Student: What surface does this 73-residue minibinder cover on its target, a bacterial sensory transduction regulator from Pseudomonadota?

Target: MTKSVTYKEAYINSNPVDLIEETIVSEDWSYHRLSHDEIIFEIPGRWGDYRFQFVWQEEVRVLQFYCIFDMRVQPKNLSNVHELLALVNERLPLGHFEISPDEAMPTYRYSLLLLSLNTLTTDYLEELINIALVESERFYPAFQFVILGGKSAKEAASVAMLETLGEA

Starting binder: DDEDDEVEEAVDFLISFLEELRDSGNEEYKPEVEHYLDILRRYKDNGDASGAFSEDERFSLLKLLFQFLREQQ

Predicted starting complex, target first:
């Protein structure tokens, strides 16, 4: 079936960052639009505030987003953090954690190719943001144990298994 | 049985950490430390936390440990 549904005409010709801004406003989140193609906002979580950043790369039609932790890796922790990244990332169905090159902050990163804006909806964006929040809440303690506590990556990663006692 | 081993490793880690906090002599945390040690040791010994380790209690335990770590800085 090739009949298209015009899903709010603004999406056909609009910048996806405009839709993200609409979503943020409806959620009453604190935000800054840095340019036509870039927006940063904060969402409070249980461990602290998470900084989200969306970057629209129009030429290749890739929307990148990041969920950035408010903590910074010190050189003494870097080896353990790299090992932790390997342990954590193998458990993720979508996206990955990395350490930002300029700020050395643990960051969840996911990118999507938007060949048609008809597939990008407020509900879809909210689900992507929620997935990043869930994974960030799950693994934030592991990063904190390594970075703040100096614990080994294996010890810290085991903490993710405490969502409830008796579960895998 | 790898999933049980990962949980057991996490439980052992937390018990060791709570013992470190207890041995630091910080009386401010003593009731909380003893509470969580009791829960975790019962789990380790018998597999029975009696529903005492909810998501909220896990959060509270980890928050306690992070507070202790910040104080050590």

Tutor: Binder helices 1 and 3 cover a largely hydrophobic patch that includes target W47, P141, F145, L148, V159 and L162, bordered by charged R46, R91 and K151. All structures and binding outcomes here are computed, not measured. Each mutant is built on and compared with the best design so far, the parent sequence.

Student: How does binding shift, if at all, with F66E+L69I?

Tutor: Predicted binding hardly shifts, so the parent sequence stays. In helix 3, E66 loses target P141 and F145 but keeps W47 and hydrogen-bonds to Q144, which may compensate. I69 retains leucine's partners.

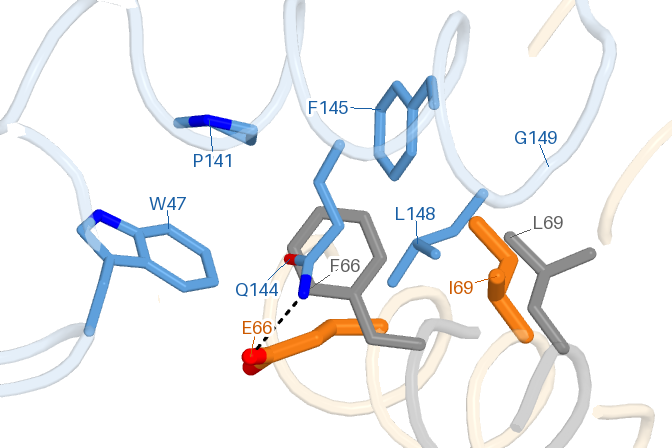
F66E+L69I near target W47, Q144 and F145, with old side chains gray, new ones orange and target residues blue. The close-ups each come from a single predicted structure, whose polar contacts are dashed; the description keeps to bonds found in a majority of the models.

Student: After E6V+L65M, how well does the binder bind?

Tutor: About as well as before, by prediction, and neither edit is kept. In helix 1, V6 gives up the salt bridge to target R91 and rests against S158 and M161, perhaps an even trade. M65 still meets target F145.

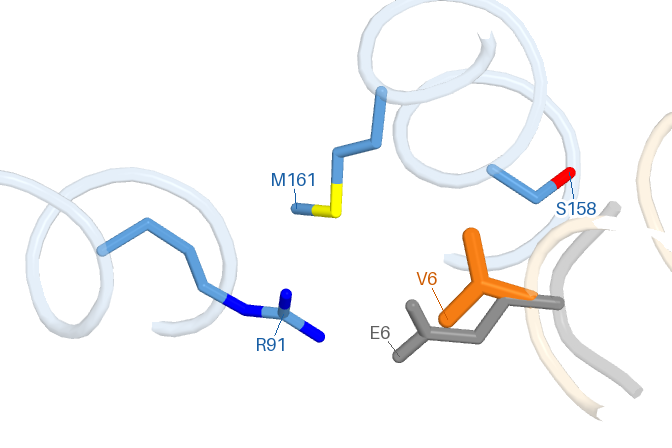
E6V beside target R91, S158 and M161.

Student: Does E3F+F13H improve the fit at the interface?

Tutor: No, predicted binding worsens. In helix 1, F13 spans target F145, K151, E155 and V159, whereas the smaller, more polar histidine reaches only E155. Position 3 makes no stable contact either way, so F13H is the likelier cause.

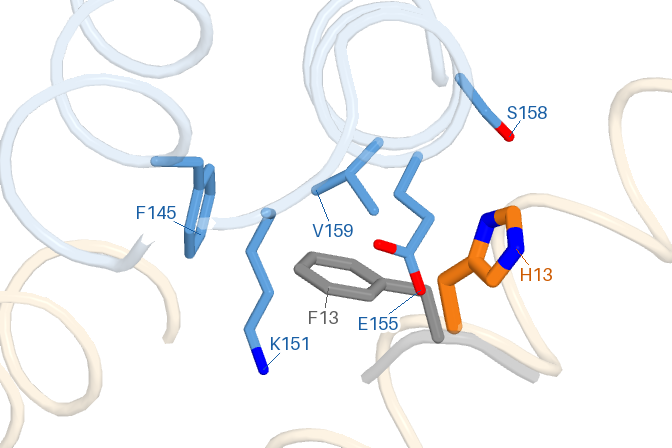
F13H among target F145, K151, E155 and V159.

Student: Is K63I+F66W tolerated without loss of affinity?

Tutor: No, much predicted affinity is lost. I63 settles against target W47, but W66 loses P141 and F145, and binder D56 loses its salt bridge to target R46. Tryptophan may be too bulky to sit where phenylalanine does, though either edit could contribute.

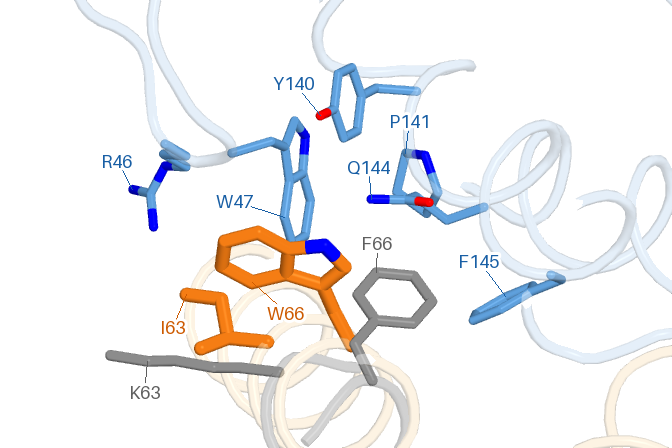
K63I+F66W near target R46, W47, P141 and F145.

Student: Which way, if any, does E3D+V7A+A10E+F53L move binding?

Tutor: Sharply downward in the model. E10 puts a charge beside target V159 and L162, plausibly a poor match for those hydrocarbon side chains. Loop residue L53 only grazes target L165, A7 stays marginal, and D3 has no steady partner.

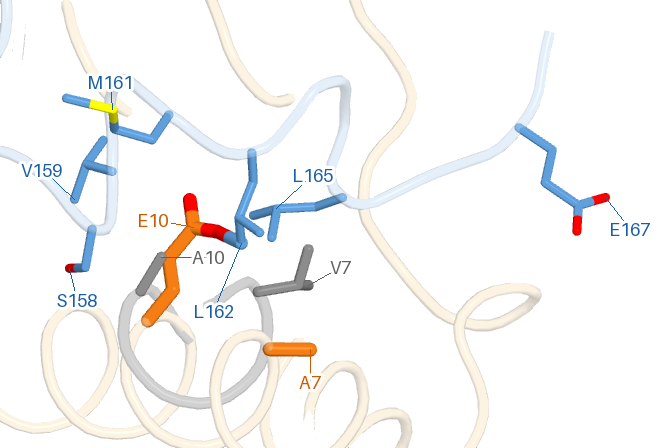
V7A+A10E beside target S158, V159, M161 and L162.

Student: How well does the mutant E3Q+E6D+F13L+R58Y bind?

Tutor: It is expected to bind less well. Q3 gains target M161, D6 keeps the R91 salt bridge, and Y58 hydrogen-bonds to the backbone of target V159. However, D6 leaves M161 and L13 loses F145 and V159, which may outweigh those gains.

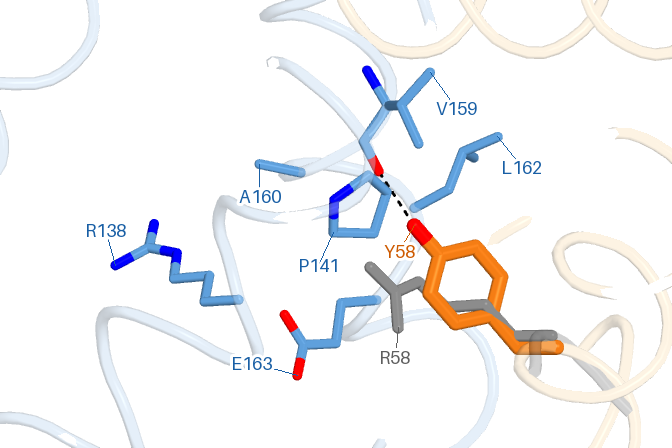
R58Y near target V159, L162 and E163.

Student: Does E9M+L69M make the surfaces more complementary?

Tutor: Yes, predicted binding improves, and this becomes the parent sequence. Where E9 only brushes the target, M9 lies along its K154, E155 and S158. In helix 3, M69 adds target Q144 to F145, L148 and G149. Flexible methionines may follow these surfaces more closely, but neither edit earns the credit alone.

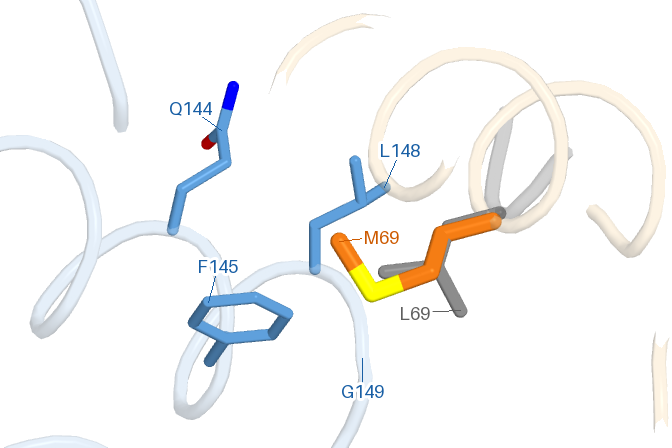
L69M against target Q144, F145, L148 and G149.

Student: Can the binder take F13L+L14M without losing affinity?

Tutor: No, computed affinity falls. M14 gains target F145 and L162, but both edited helix 1 residues lose V159. Leucine again seems to cover less of this patch than the phenylalanine ring.

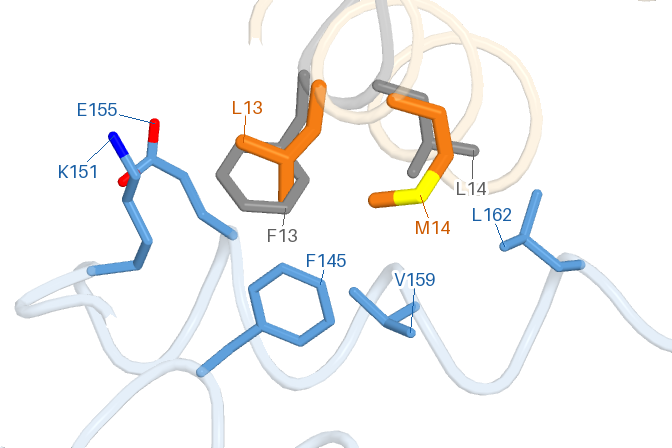
F13L+L14M near target F145, V159 and L162.

Student: Does binding shift with D2R+V7I?

Tutor: It shifts upward in the prediction, and both edits join the parent sequence. D2 has no stable partner, whereas R2 forms a salt bridge with target E90, despite the like charge of R91 nearby. Position 7 moves from target L162 to M161. Either change could help secure the start of helix 1.

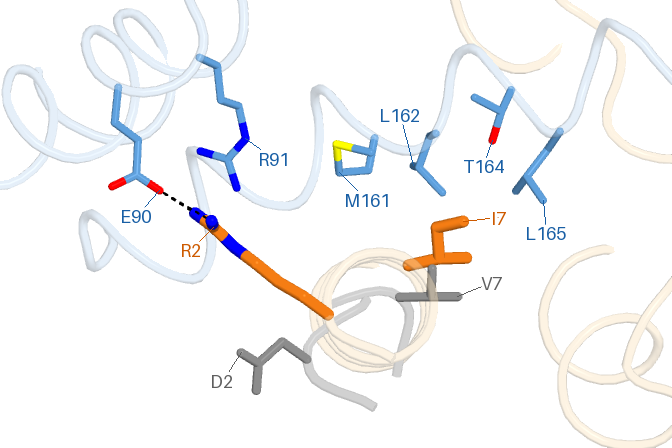
D2R+V7I beside target E90, R91, M161 and L162.

Student: After F13M+F53V+F66N+M69I, how well does it bind?

Tutor: Far less well, the model suggests. M13 and V53 keep their predecessors' partners. N66 loses target P141 and F145 while gaining a backbone hydrogen bond to Q144, which I69 no longer reaches. Similar losses are tolerated in F66E+L69I, so the contacts don't fully explain this; removing three aromatic rings together may matter.

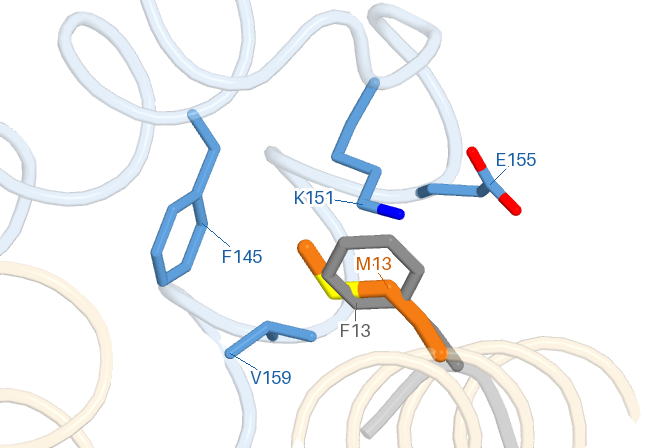
F13M among target F145, K151, E155 and V159.

Student: Is complementarity any better with A10L+F13G+L65E+M69R?

Tutor: No, predicted binding is far worse, and the binder sits differently. G13 has no steady contact, L10 moves to target L148, and E65 and R69 leave target F145 for the W47 area. Removing a ring and charging two hydrophobic positions probably undermines the original arrangement.

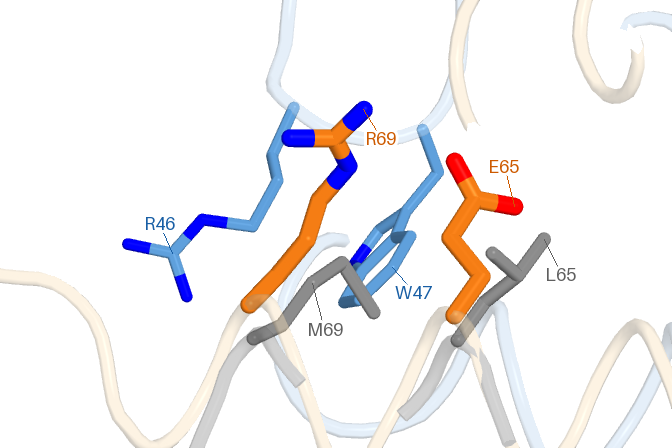
L65E+M69R near target R46 and W47, with the parent binder overlaid on the mutant's pose.

Student: Is affinity preserved with E3Q+F17V+Y43F+A49D?

Tutor: Yes, predicted affinity even improves, so all four enter the parent sequence. Q3 exchanges contact with target M161 for a hydrogen bond to T164. In helix 2, F43 still meets target L165, while loop residue D49 has no steady partner. V17 loses target F145 and scarcely reaches K151. The hydrogen bond may help, but the contacts leave the gain partly unexplained.

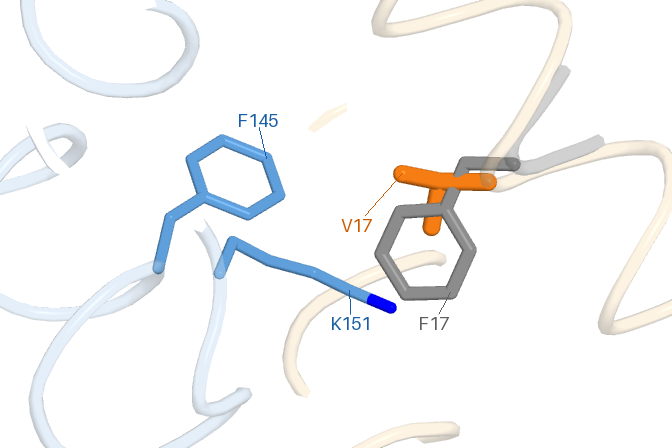
F17V beside target F145 and K151.

Student: What shift, if any, comes with F59Y+M69F?

Tutor: Essentially none is predicted, so the parent sequence stands. Y59 stays against target R46 and W47. F69 keeps methionine's partners and adds target K151. Both helix 3 sites appear to have room for these rings without rewarding them.

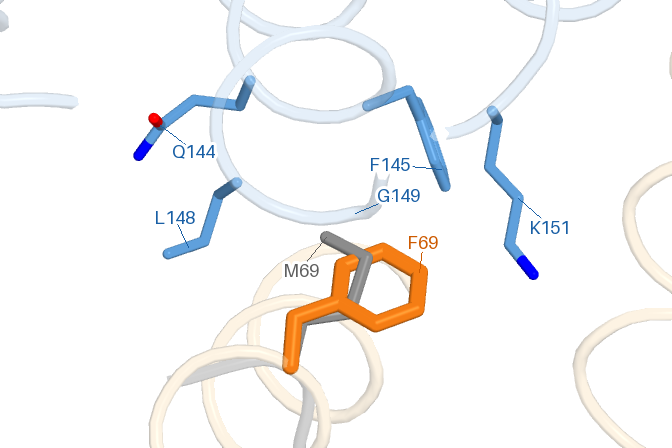
M69F near target F145, L148, G149 and K151.

Student: How does binding fare after R2L+E55I+L62F+M69Q?

Tutor: It is predicted to weaken. L2 and I55 forfeit the salt bridges to target E90 and R46, respectively, and find nothing in return. Polar Q69 loses target L148, while F62 keeps leucine's partners. The lost charge pairs and packing are plausible causes.

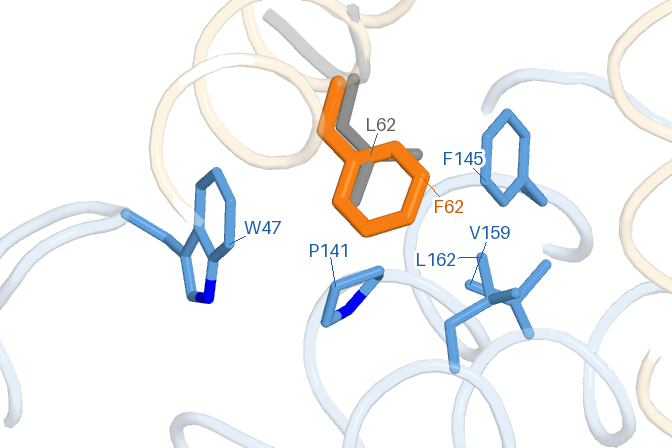
L62F among target W47, P141, F145 and V159.

Student: Does I7F+E55W+L62I+Q73M improve the interface?

Tutor: No, modelled binding worsens greatly, and the binder cannot be placed reliably. In the parent sequence, I7 meets target L165, E55 pairs with target R46, L62 sits in the hydrophobic patch, and Q73 hydrogen-bonds to the backbone of target L148. Without trustworthy new contacts, the cause remains open.

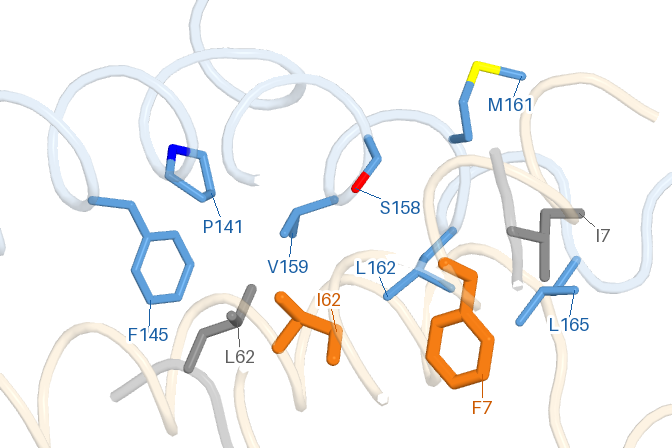
I7F+L62I near target P141, F145 and L165, with the mutant overlaid on the parent's pose.

Student: Does the binder tolerate L62V+F66I?

Tutor: Yes, with predicted affinity about unchanged, though neither edit is kept. Both smaller side chains lose target F145 but retain W47 and P141. Binder R70 gains hydrogen bonds to target Y140 and Q144, perhaps offsetting that and a lost salt bridge to R46.

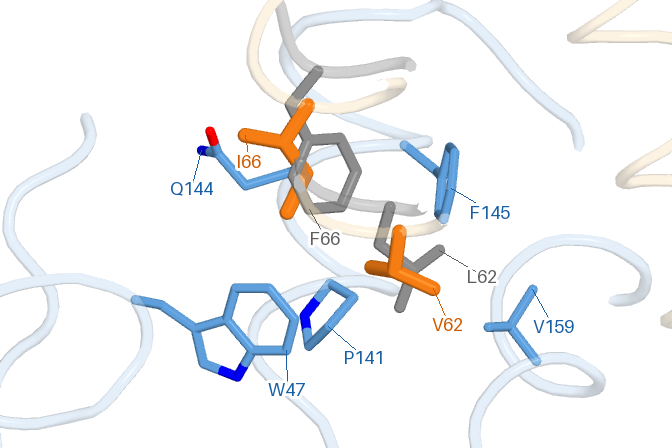
L62V+F66I beside target W47, P141, Q144 and F145.

Student: And how does binding move with F13M+F66Y?

Tutor: Downward, by prediction. M13 loses target V159, and Y66 leaves target W47, P141 and F145, touching Q144 and L148. Tyrosine's hydroxyl may steer the ring off the hydrophobic patch, but its effect can't be separated from that of F13M.

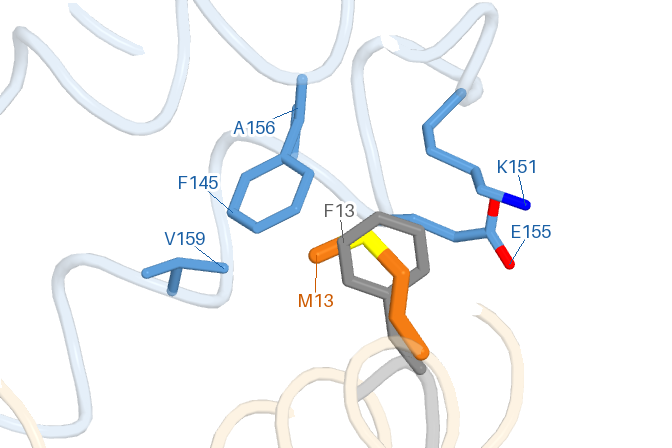
F13M near target F145, K151, E155 and V159.

Student: With A10F+L62A, how well does it bind?

Tutor: Far less well in the prediction, with no dependable bound arrangement. A10 sits close against target S158 and L162, where a ring may not fit. Alanine at 62 is probably too short to bridge target W47, P141, F145 and V159 as leucine does.

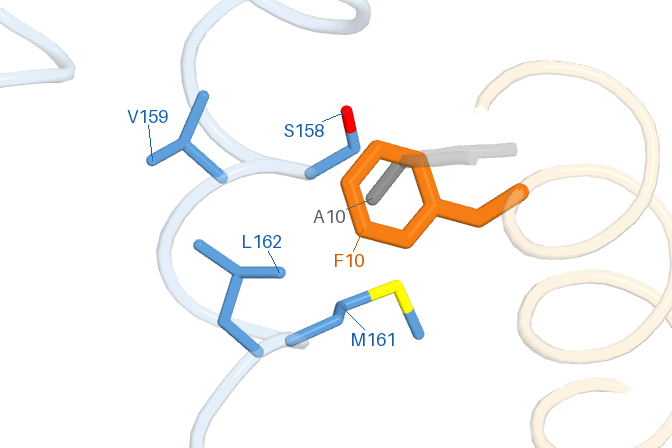
A10F beside target S158, V159, M161 and L162.

Student: Which design is best overall?

Tutor: The one carrying D2R+E3Q+V7I+E9M+F17V+Y43F+A49D+L69M. It is predicted to bind far better than the start, with a confidently modelled interface.

Final binder: DRQDDEIEMAVDFLISVLEELRDSGNEEYKPEVEHYLDILRRFKDNGDDSGAFSEDERFSLLKLLFQFMREQQ

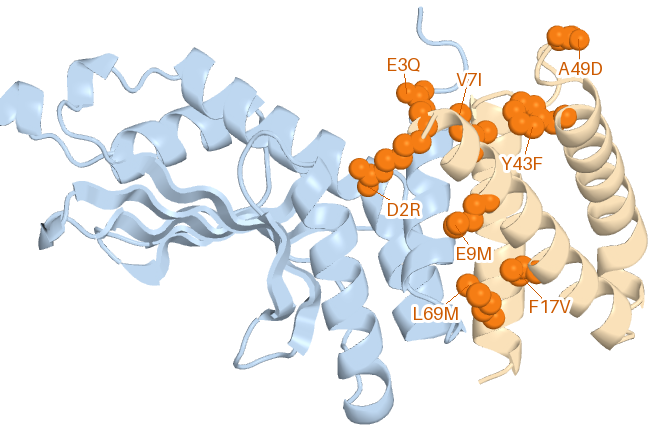
The final complex, with the target pale blue, the binder pale orange and side chains that differ from the start as orange spheres.

Student: So what does this target want from a binder?

Tutor: The predictions favor a hydrophobic center, with binder F13, L62, L65, F66 and M69 around target F145. They favor phenylalanine at 13 and small alanine at 10: every mutant replacing either fares worse, though always alongside other edits. Helix 3 is more forgiving, accepting valine at 62, isoleucine or glutamate at 66, and isoleucine or phenylalanine at 69 in particular combinations.

Around that center, they favor methionine at 9, hydrophobic residues at 7 and 43 against target L165, and an aromatic at 59 against target W47. At the rim, polar binder residues R2, Q3 and E55 pair with target E90, T164 and R46, respectively. The predictions argue against combinations that enlarge position 10, put tryptophan or tyrosine at 66, cut 62 to alanine, charge both 65 and 69, or trade rim salt bridges for hydrophobic side chains with nothing to touch.